User: The target is a C-type lysozyme inhibitor domain-containing protein from Marivivens.

Target sequence: MRIAAALLALLPATGQAAGLSHSIYICDREIKLDVVYVQSDGPDQAIVMAEGHIAMLSAVPSSEGKRYRNSPVASDYVWWVKDREAMLGWYDAATGNEAVVYQSCNRVSTE

Starting nanobody, numbered sequentially: QVQLVESGGGLVQTGGSLRLSCAASGRTSSVNIMGWFRQAPGKEREFVSSIMWKRGFAFYANSVKGRFTISRDNAKNTVYLQMNSLKAEDTAVYYCAAGNVGPGTVNSEDIYSYWGQGTQVTVSS

Structure prediction before any mutation:
């Protein structure tokens, strides 16, 4: 009489690579912005390449569209997206003021 | 030319709530941002909140974040300011303002070409 003990091995779920998508926006004065959206186990992120800088911004609650920003303790860009439309802003932590950098960005491709 | 008419001001106790409204009329397509400033007695007028008209992106002064919420109804050409958890320091004349933002600070009075007459908000203990 054979007793087969079936060991149910819990295979670790292989982690899936973070979802990346690259979108190109044409903004005010025909300026091109590259944005990489990152989805992972944490908050979604947007990597925005603007004005010669690269900013990594995290999704925050927004009543319309999606808003990406860093903590308000430091100055940085703010990226707001609704459908194919977007706006690039700047938060000045020293004053608490926000400014518009590009008020009208439109997505022209996703890679 | 844009005309702005505020309403909803009044007397309320500390911790209470008020909702301000600002109805816009005239050439409202000539503006892309609307919002609120306030002036307490003896103080300079200060930015409270504004919203990009078409896109709905909202801005808040640090002193009101988490307590005040700005919204708009494009069909009625109206912007609203929901003020919760009111404090004595919120006592002021509240002015509706409308203007055009390009590159630049949204908190600056310079971008707001049109102003209402103001509505008094008084927060008593």

Nothing is measured in a lab; structures and outcomes alike are computer predictions.

Is the nanobody variant with Phe59Lys, Pro103Gln, Thr105Met and Asn107Glu affinity-enhancing, affinity-reducing or neutral?

Reply: Affinity-reducing, by prediction, and no reliable binding mode emerges. In the starting binder, CDR2's Phe59 rests on target Met87 and Glu98, while CDR3's Asn107 hydrogen-bonds to target Asn97 and Glu98's backbone. New charges may disrupt both patches, but no mutation is isolated.

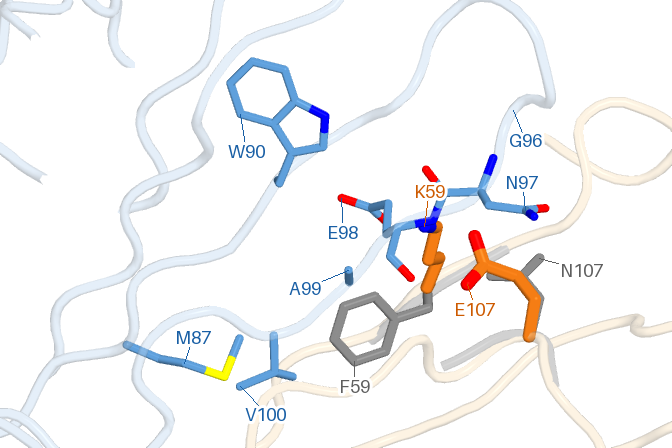
Phe59Lys and Asn107Glu overlaid on the earlier pose near target Met87, Asn97 and Glu98, with old side chains gray, new ones orange and target residues blue. Throughout, dashed lines are the polar contacts of just the one model drawn; a bond that most other predictions lack is treated as absent in the text.

User: Does Arg55Met, in CDR2, reduce affinity?

Reply: No, predicted affinity rises greatly, making this the baseline. Arginine formed a salt bridge with target Glu85; methionine lies against target Lys82 and Glu85. Binder Lys54 takes over the bridge, and binder Phe57 reaches target Val81 and Lys82. An uncharged chain probably settles more easily beside that lysine.

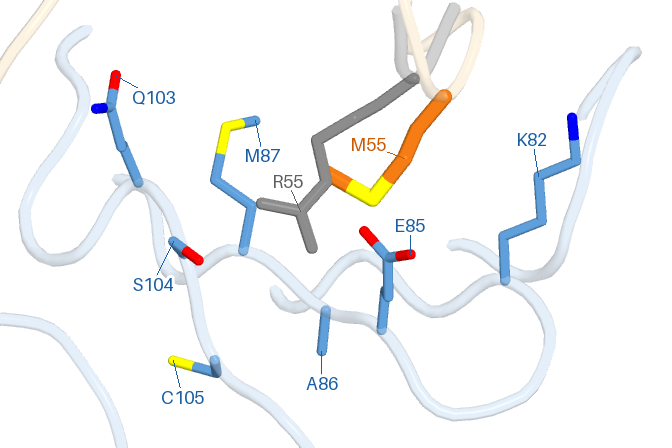
Arg55Met with target Lys82 and Glu85.

User: Imagine the baseline with Met52Phe, Met55Ala, Phe57Tyr and Phe59Tyr. How would affinity compare?

Reply: Much lower, as modelled, with a different pose. Binder residue 57 leaves target Trp80, Val81 and Lys82 for a patch including Val78 and Gly89, and residue 59 shifts to target Asn97. Together, these mutations seem to undo CDR2's hydrophobic fit.

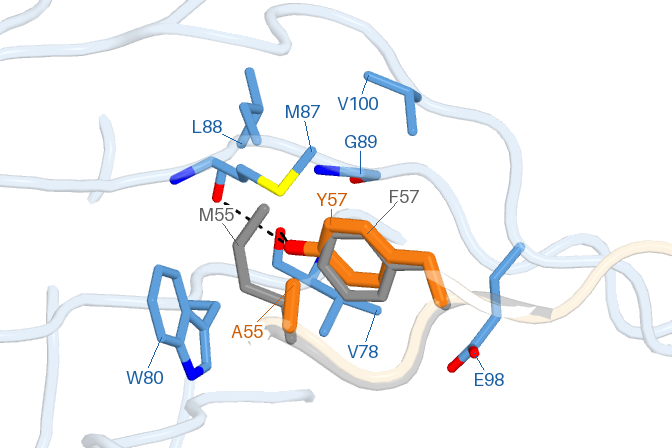
Phe57Tyr and Met55Ala near target Val78, Trp80 and Met87, with the old binder overlaid on the new pose.

User: How would you classify Pro103Ser with Asn107His, both in CDR3?

Reply: Affinity-enhancing in the prediction, so both join the baseline. Serine sits against target Val101, which proline only grazed. Histidine keeps asparagine's bond to the target's Glu98 backbone, adding a hydrogen bond to Asn97 and packing against Glu98. Either could be responsible.

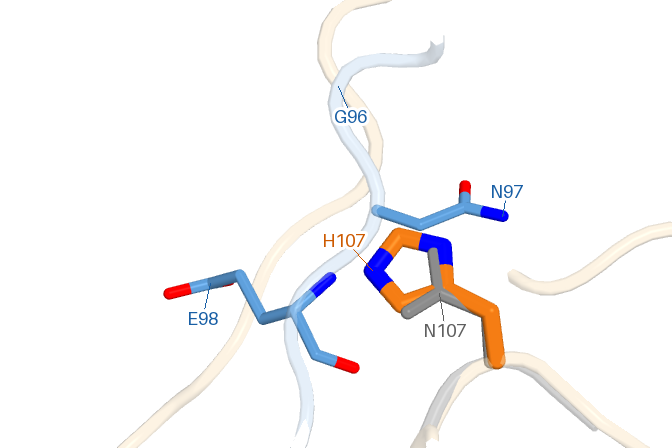
Asn107His with target Asn97 and Glu98.

User: Do Gly104Tyr and Val106Ile reduce affinity?

Reply: Yes, predicted affinity falls sharply. Both original residues pair backbone to backbone with a target strand, at Val100 and Glu98 respectively. Tyrosine adds bonds to target Glu51 and Tyr102, but isoleucine loses the Glu98 pairing, suggesting CDR3 is pulled out of alignment.

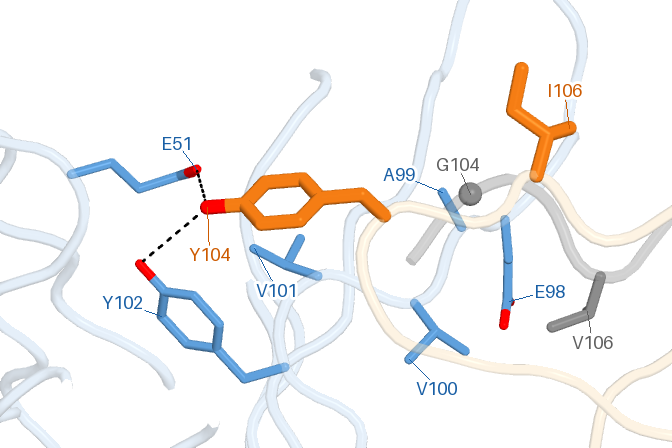
Gly104Tyr and Val106Ile with target Glu51, Glu98, Val100 and Tyr102.

User: How would a version differing only by Gly56Tyr compare?

Reply: Its computed affinity is far lower. Glycine skimmed target Glu64; tyrosine presses against Glu64 and Trp80, while binder Phe57 loses target Val81 and Lys82. The added ring apparently displaces a useful neighbor.

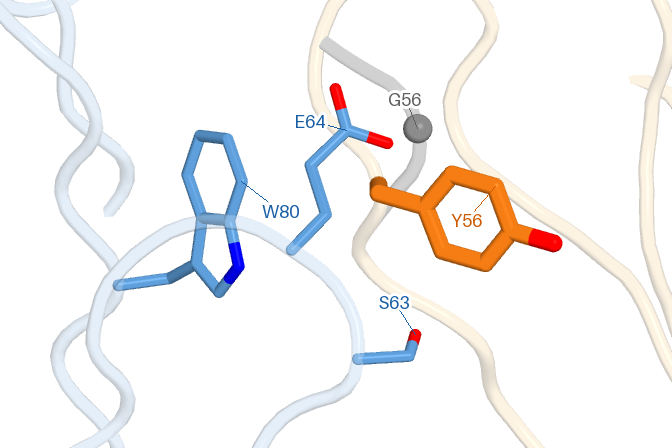
Gly56Tyr with target Glu64 and Trp80.

User: Where would you place Gly104Arg?

Reply: Strongly affinity-reducing, by prediction. The backbone pairing with target Val100 survives, and binder Ser103 trades packing on target Val101 for a hydrogen bond. These contacts don't explain so large a drop.

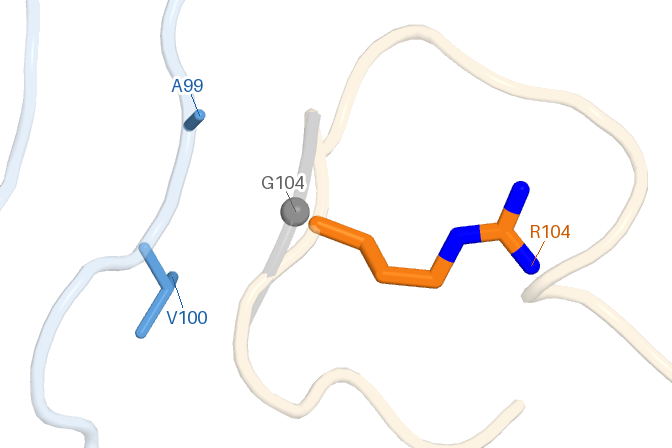
Gly104Arg with target Ala99 and Val100.

User: Do Phe57Leu and Val106Ile weaken binding?

Reply: Yes, predicted binding is much weaker. Isoleucine preserves valine's contacts with target Glu98, but leucine keeps only Trp80 and Met87 of phenylalanine's target partners, losing Val81 and Lys82. Its shorter reach is a plausible cause, though not isolated.

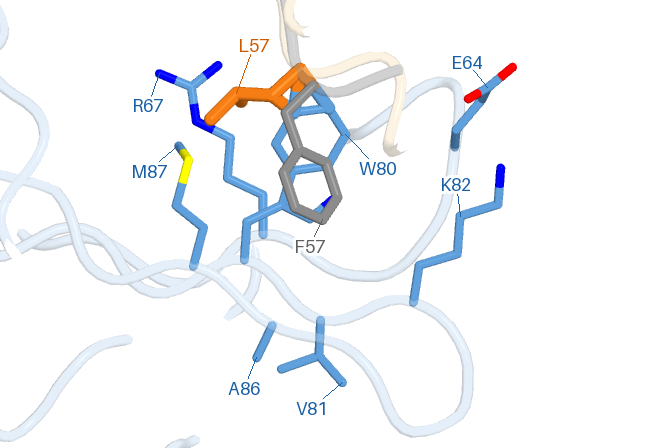
Phe57Leu with target Trp80, Val81, Lys82 and Met87.

User: Suppose the baseline carries Met55Tyr and Gly104Tyr. What happens?

Reply: Expected affinity is far lower, with no dependable pose. Methionine lay against target Lys82 and Glu85, and glycine paired with target Val100. Either ring might crowd its site.

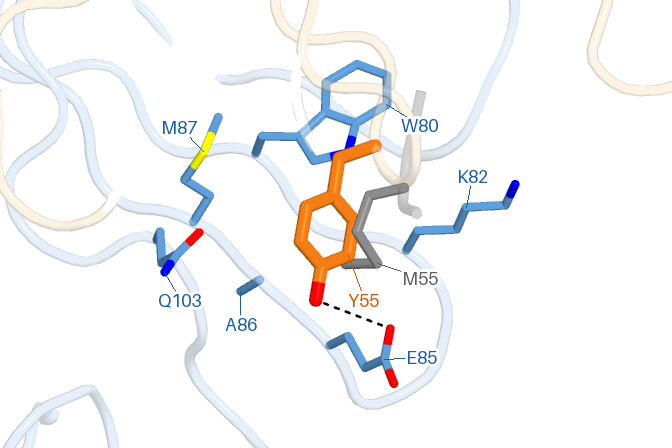
Met55Tyr with target Lys82 and Glu85.

User: Is His107Asp enhancing, reducing or neutral?

Reply: Strongly affinity-reducing, as computed. Histidine hydrogen-bonded to target Asn97 and Glu98's backbone, whereas aspartate hardly reaches Asn97. A short, negative side chain probably fits poorly beside the acidic Glu98.

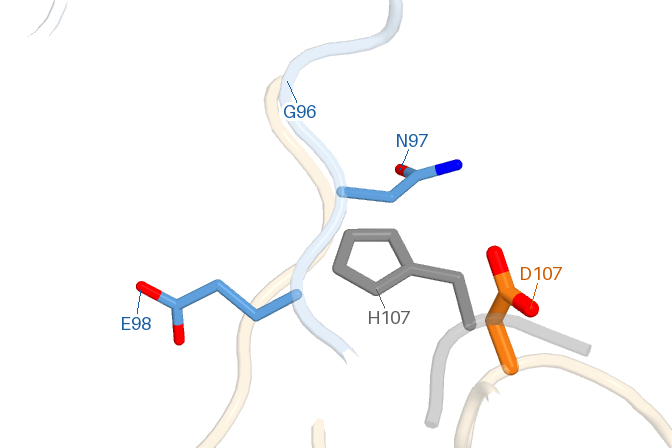
His107Asp with target Asn97 and Glu98.

User: Do Gly104Arg and His107Asn lower affinity?

Reply: Yes, predicted affinity drops steeply. Arginine keeps the pairing with target Val100; asparagine bonds to target Asn97 but loses Glu98. Since Gly104Arg alone also fares poorly, asparagine's share is unclear.

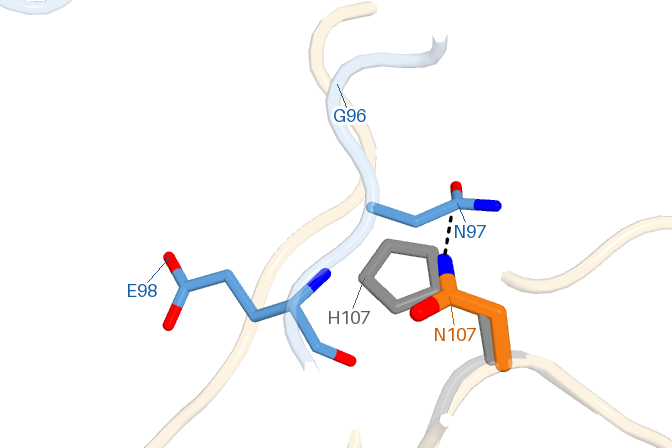
His107Asn with target Asn97 and Glu98.

User: Picture Asn32Val, in CDR1, with Gly102Asp. How does that compare?

Reply: Modelled affinity is comparable, so the baseline stays. Valine leans on target Gln103, which asparagine only brushed, and aspartate remains as peripheral as glycine. Both positions seem to tolerate modest changes.

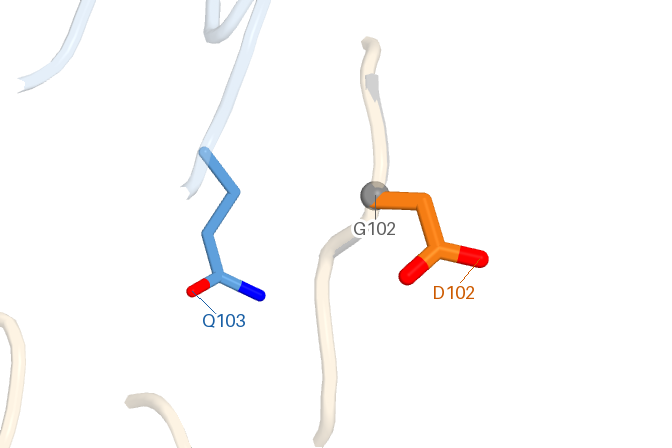
Gly102Asp with target Gln103.

User: How do you classify Phe57Val with Val101Tyr?

Reply: Strongly affinity-reducing in the prediction. Tyrosine keeps the contact with target Val100 and adds a backbone bond to Gln103. Valine at 57, like leucine, misses target Val81 and Lys82, again hinting that phenylalanine's reach matters, although a second mutation accompanies it.

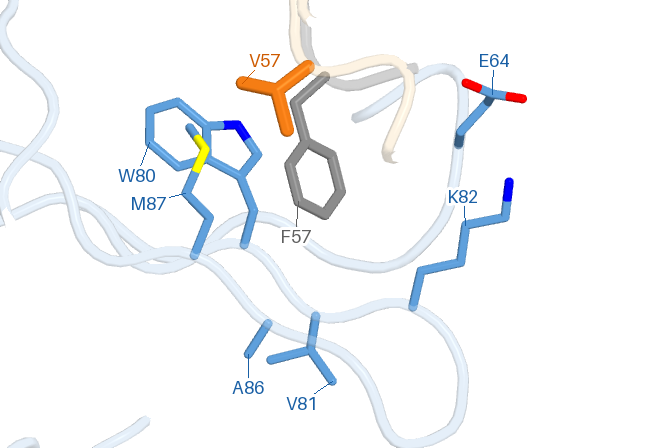
Phe57Val with target Trp80, Val81, Lys82 and Met87.

User: Do Met55Pro and Gly102Tyr cost affinity?

Reply: Yes, a great deal, by prediction. Proline retains methionine's partners, target Lys82 and Glu85, while tyrosine settles on target Asp28 and binder Ser103 slips off target Val101. The contacts explain little; proline may strain CDR2.

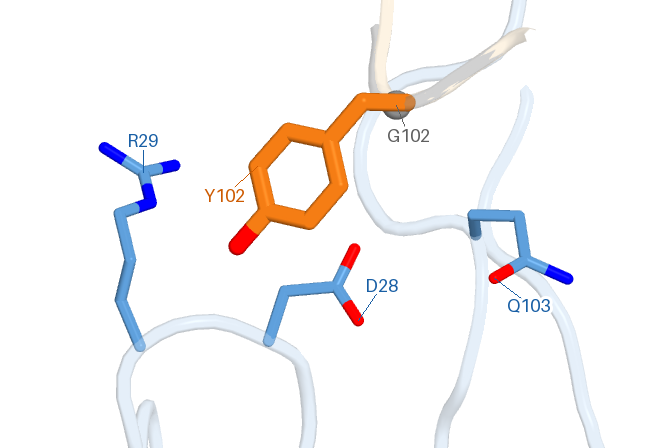
Gly102Tyr with target Asp28, Arg29 and Gln103.

User: Imagine Asn32Asp, Gly104Arg, Thr105Tyr and Ser108Leu together. How would affinity compare?

Reply: Predicted affinity is higher, and all four enter the baseline. Aspartate hydrogen-bonds to target Gln103. Tyrosine replaces threonine's bond to the target's Glu98 backbone with broad packing across Asp92, Asn97, Glu98 and Ala99, although binder His107 loses Glu98. Arginine keeps the backbone pairing, and leucine makes no lasting contact. Credit cannot be divided, but Gly104Arg, unfavorable alone, is tolerated in this company.

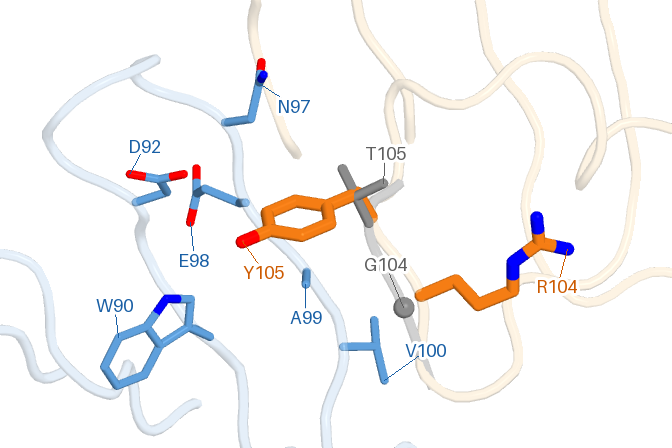
Thr105Tyr and Gly104Arg with target Asp92, Asn97, Glu98, Ala99 and Val100.

User: Which class does Lys54Tyr fall into?

Reply: Neutral, as computed, so lysine stays. The salt bridge to target Glu85 disappears and tyrosine only grazes target Lys82, suggesting the bridge contributes little.

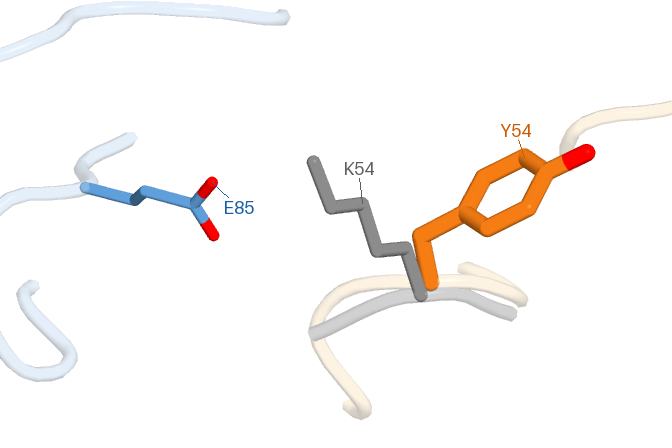
Lys54Tyr with target Glu85.

User: Does Ser103Ala reduce affinity?

Reply: No, predicted affinity holds steady, and the baseline is unchanged. Serine's hydrogen bond to the target's Val101 backbone gives way to faint contact, so that bond looks dispensable.

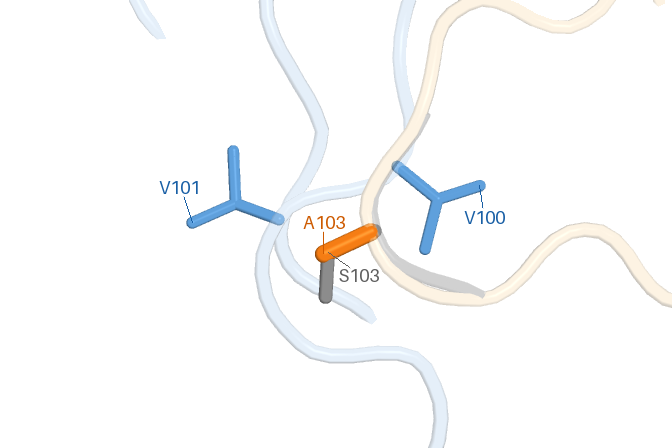
Ser103Ala with target Val100 and Val101.

User: How would Met52Leu, Ala58Gly, Phe59Pro and His107Tyr compare with the baseline?

Reply: Expected affinity is much lower, and the pose is uncertain. Binder Met52 touched target Met87 and Gln103, Ala58 brushed Trp80, Phe59 covered Trp80, Met87 and Glu98, and His107 met Asn97. Proline removes an aromatic ring and may distort the backbone, but any of the four could contribute.

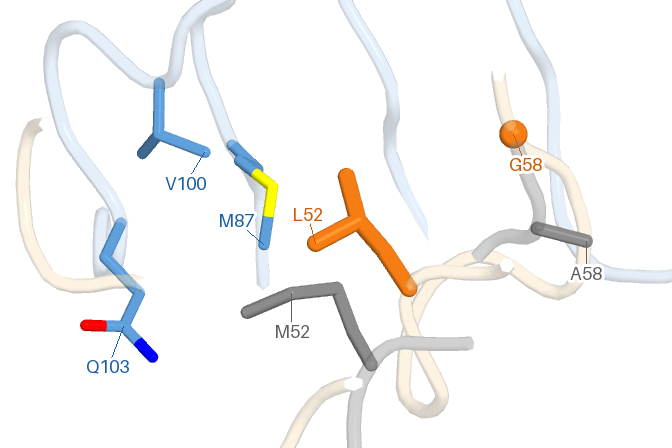
Met52Leu and Ala58Gly with target Met87, Val100 and Gln103.

User: How would you classify His107Asn alone?

Reply: Strongly affinity-reducing by prediction, with no credible pose. Histidine only packed against target Asn97, and the starting binder had asparagine here, so contacts don't explain the size of the loss. The remodelled CDR3 may depend on histidine's ring.

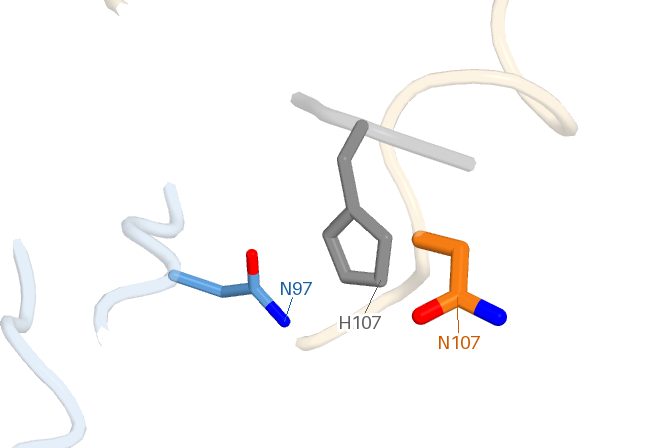
His107Asn overlaid on the earlier pose beside target Asn97.

User: Which design comes out best, and what does this target want?

Reply: The best carries Asn32Asp, Arg55Met, Pro103Ser, Gly104Arg, Thr105Tyr, Asn107His and Ser108Leu. It has a confidently modelled interface and far higher predicted affinity than the start.

Its sequence: QVQLVESGGGLVQTGGSLRLSCAASGRTSSVDIMGWFRQAPGKEREFVSSIMWKMGFAFYANSVKGRFTISRDNAKNTVYLQMNSLKAEDTAVYYCAAGNVGSRYVHLEDIYSYWGQGTQVTVSS

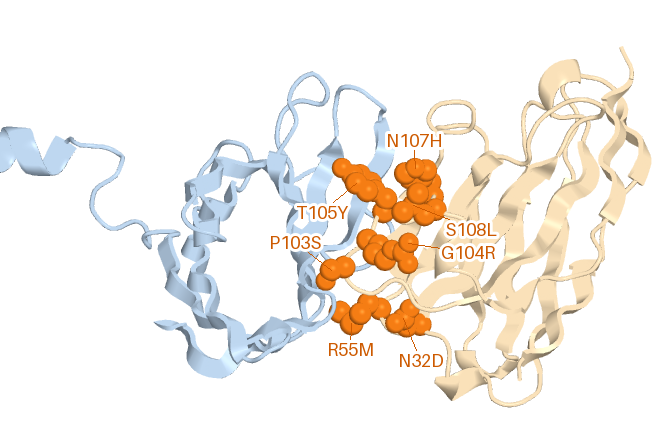
The whole final complex, with the target pale blue, the binder pale orange and side chains that differ from the start as orange spheres.

The predictions favor a hydrophobic CDR2 over the target's Trp80 to Met87 region. Methionine at binder position 55 and glycine at 56 have direct support, while support for Met52, Phe57 and Phe59 comes from combined mutations.

They also favor a CDR3 whose backbone at 104 and 106 pairs with target Val100 and Glu98, with histidine at 107 beside target Asn97. Binder Tyr105, spread over that strand, and Asp32, bonded to target Gln103, belong to a favorable combination. Binder positions 54 and 103 look more forgiving.

The predictions argue against bulk at binder position 56, smaller side chains at 57, aspartate or asparagine in place of His107, and enlarging residue 104 without accompanying changes. Extra contacts are no guarantee when they displace the existing CDR2 packing or CDR3 pairing.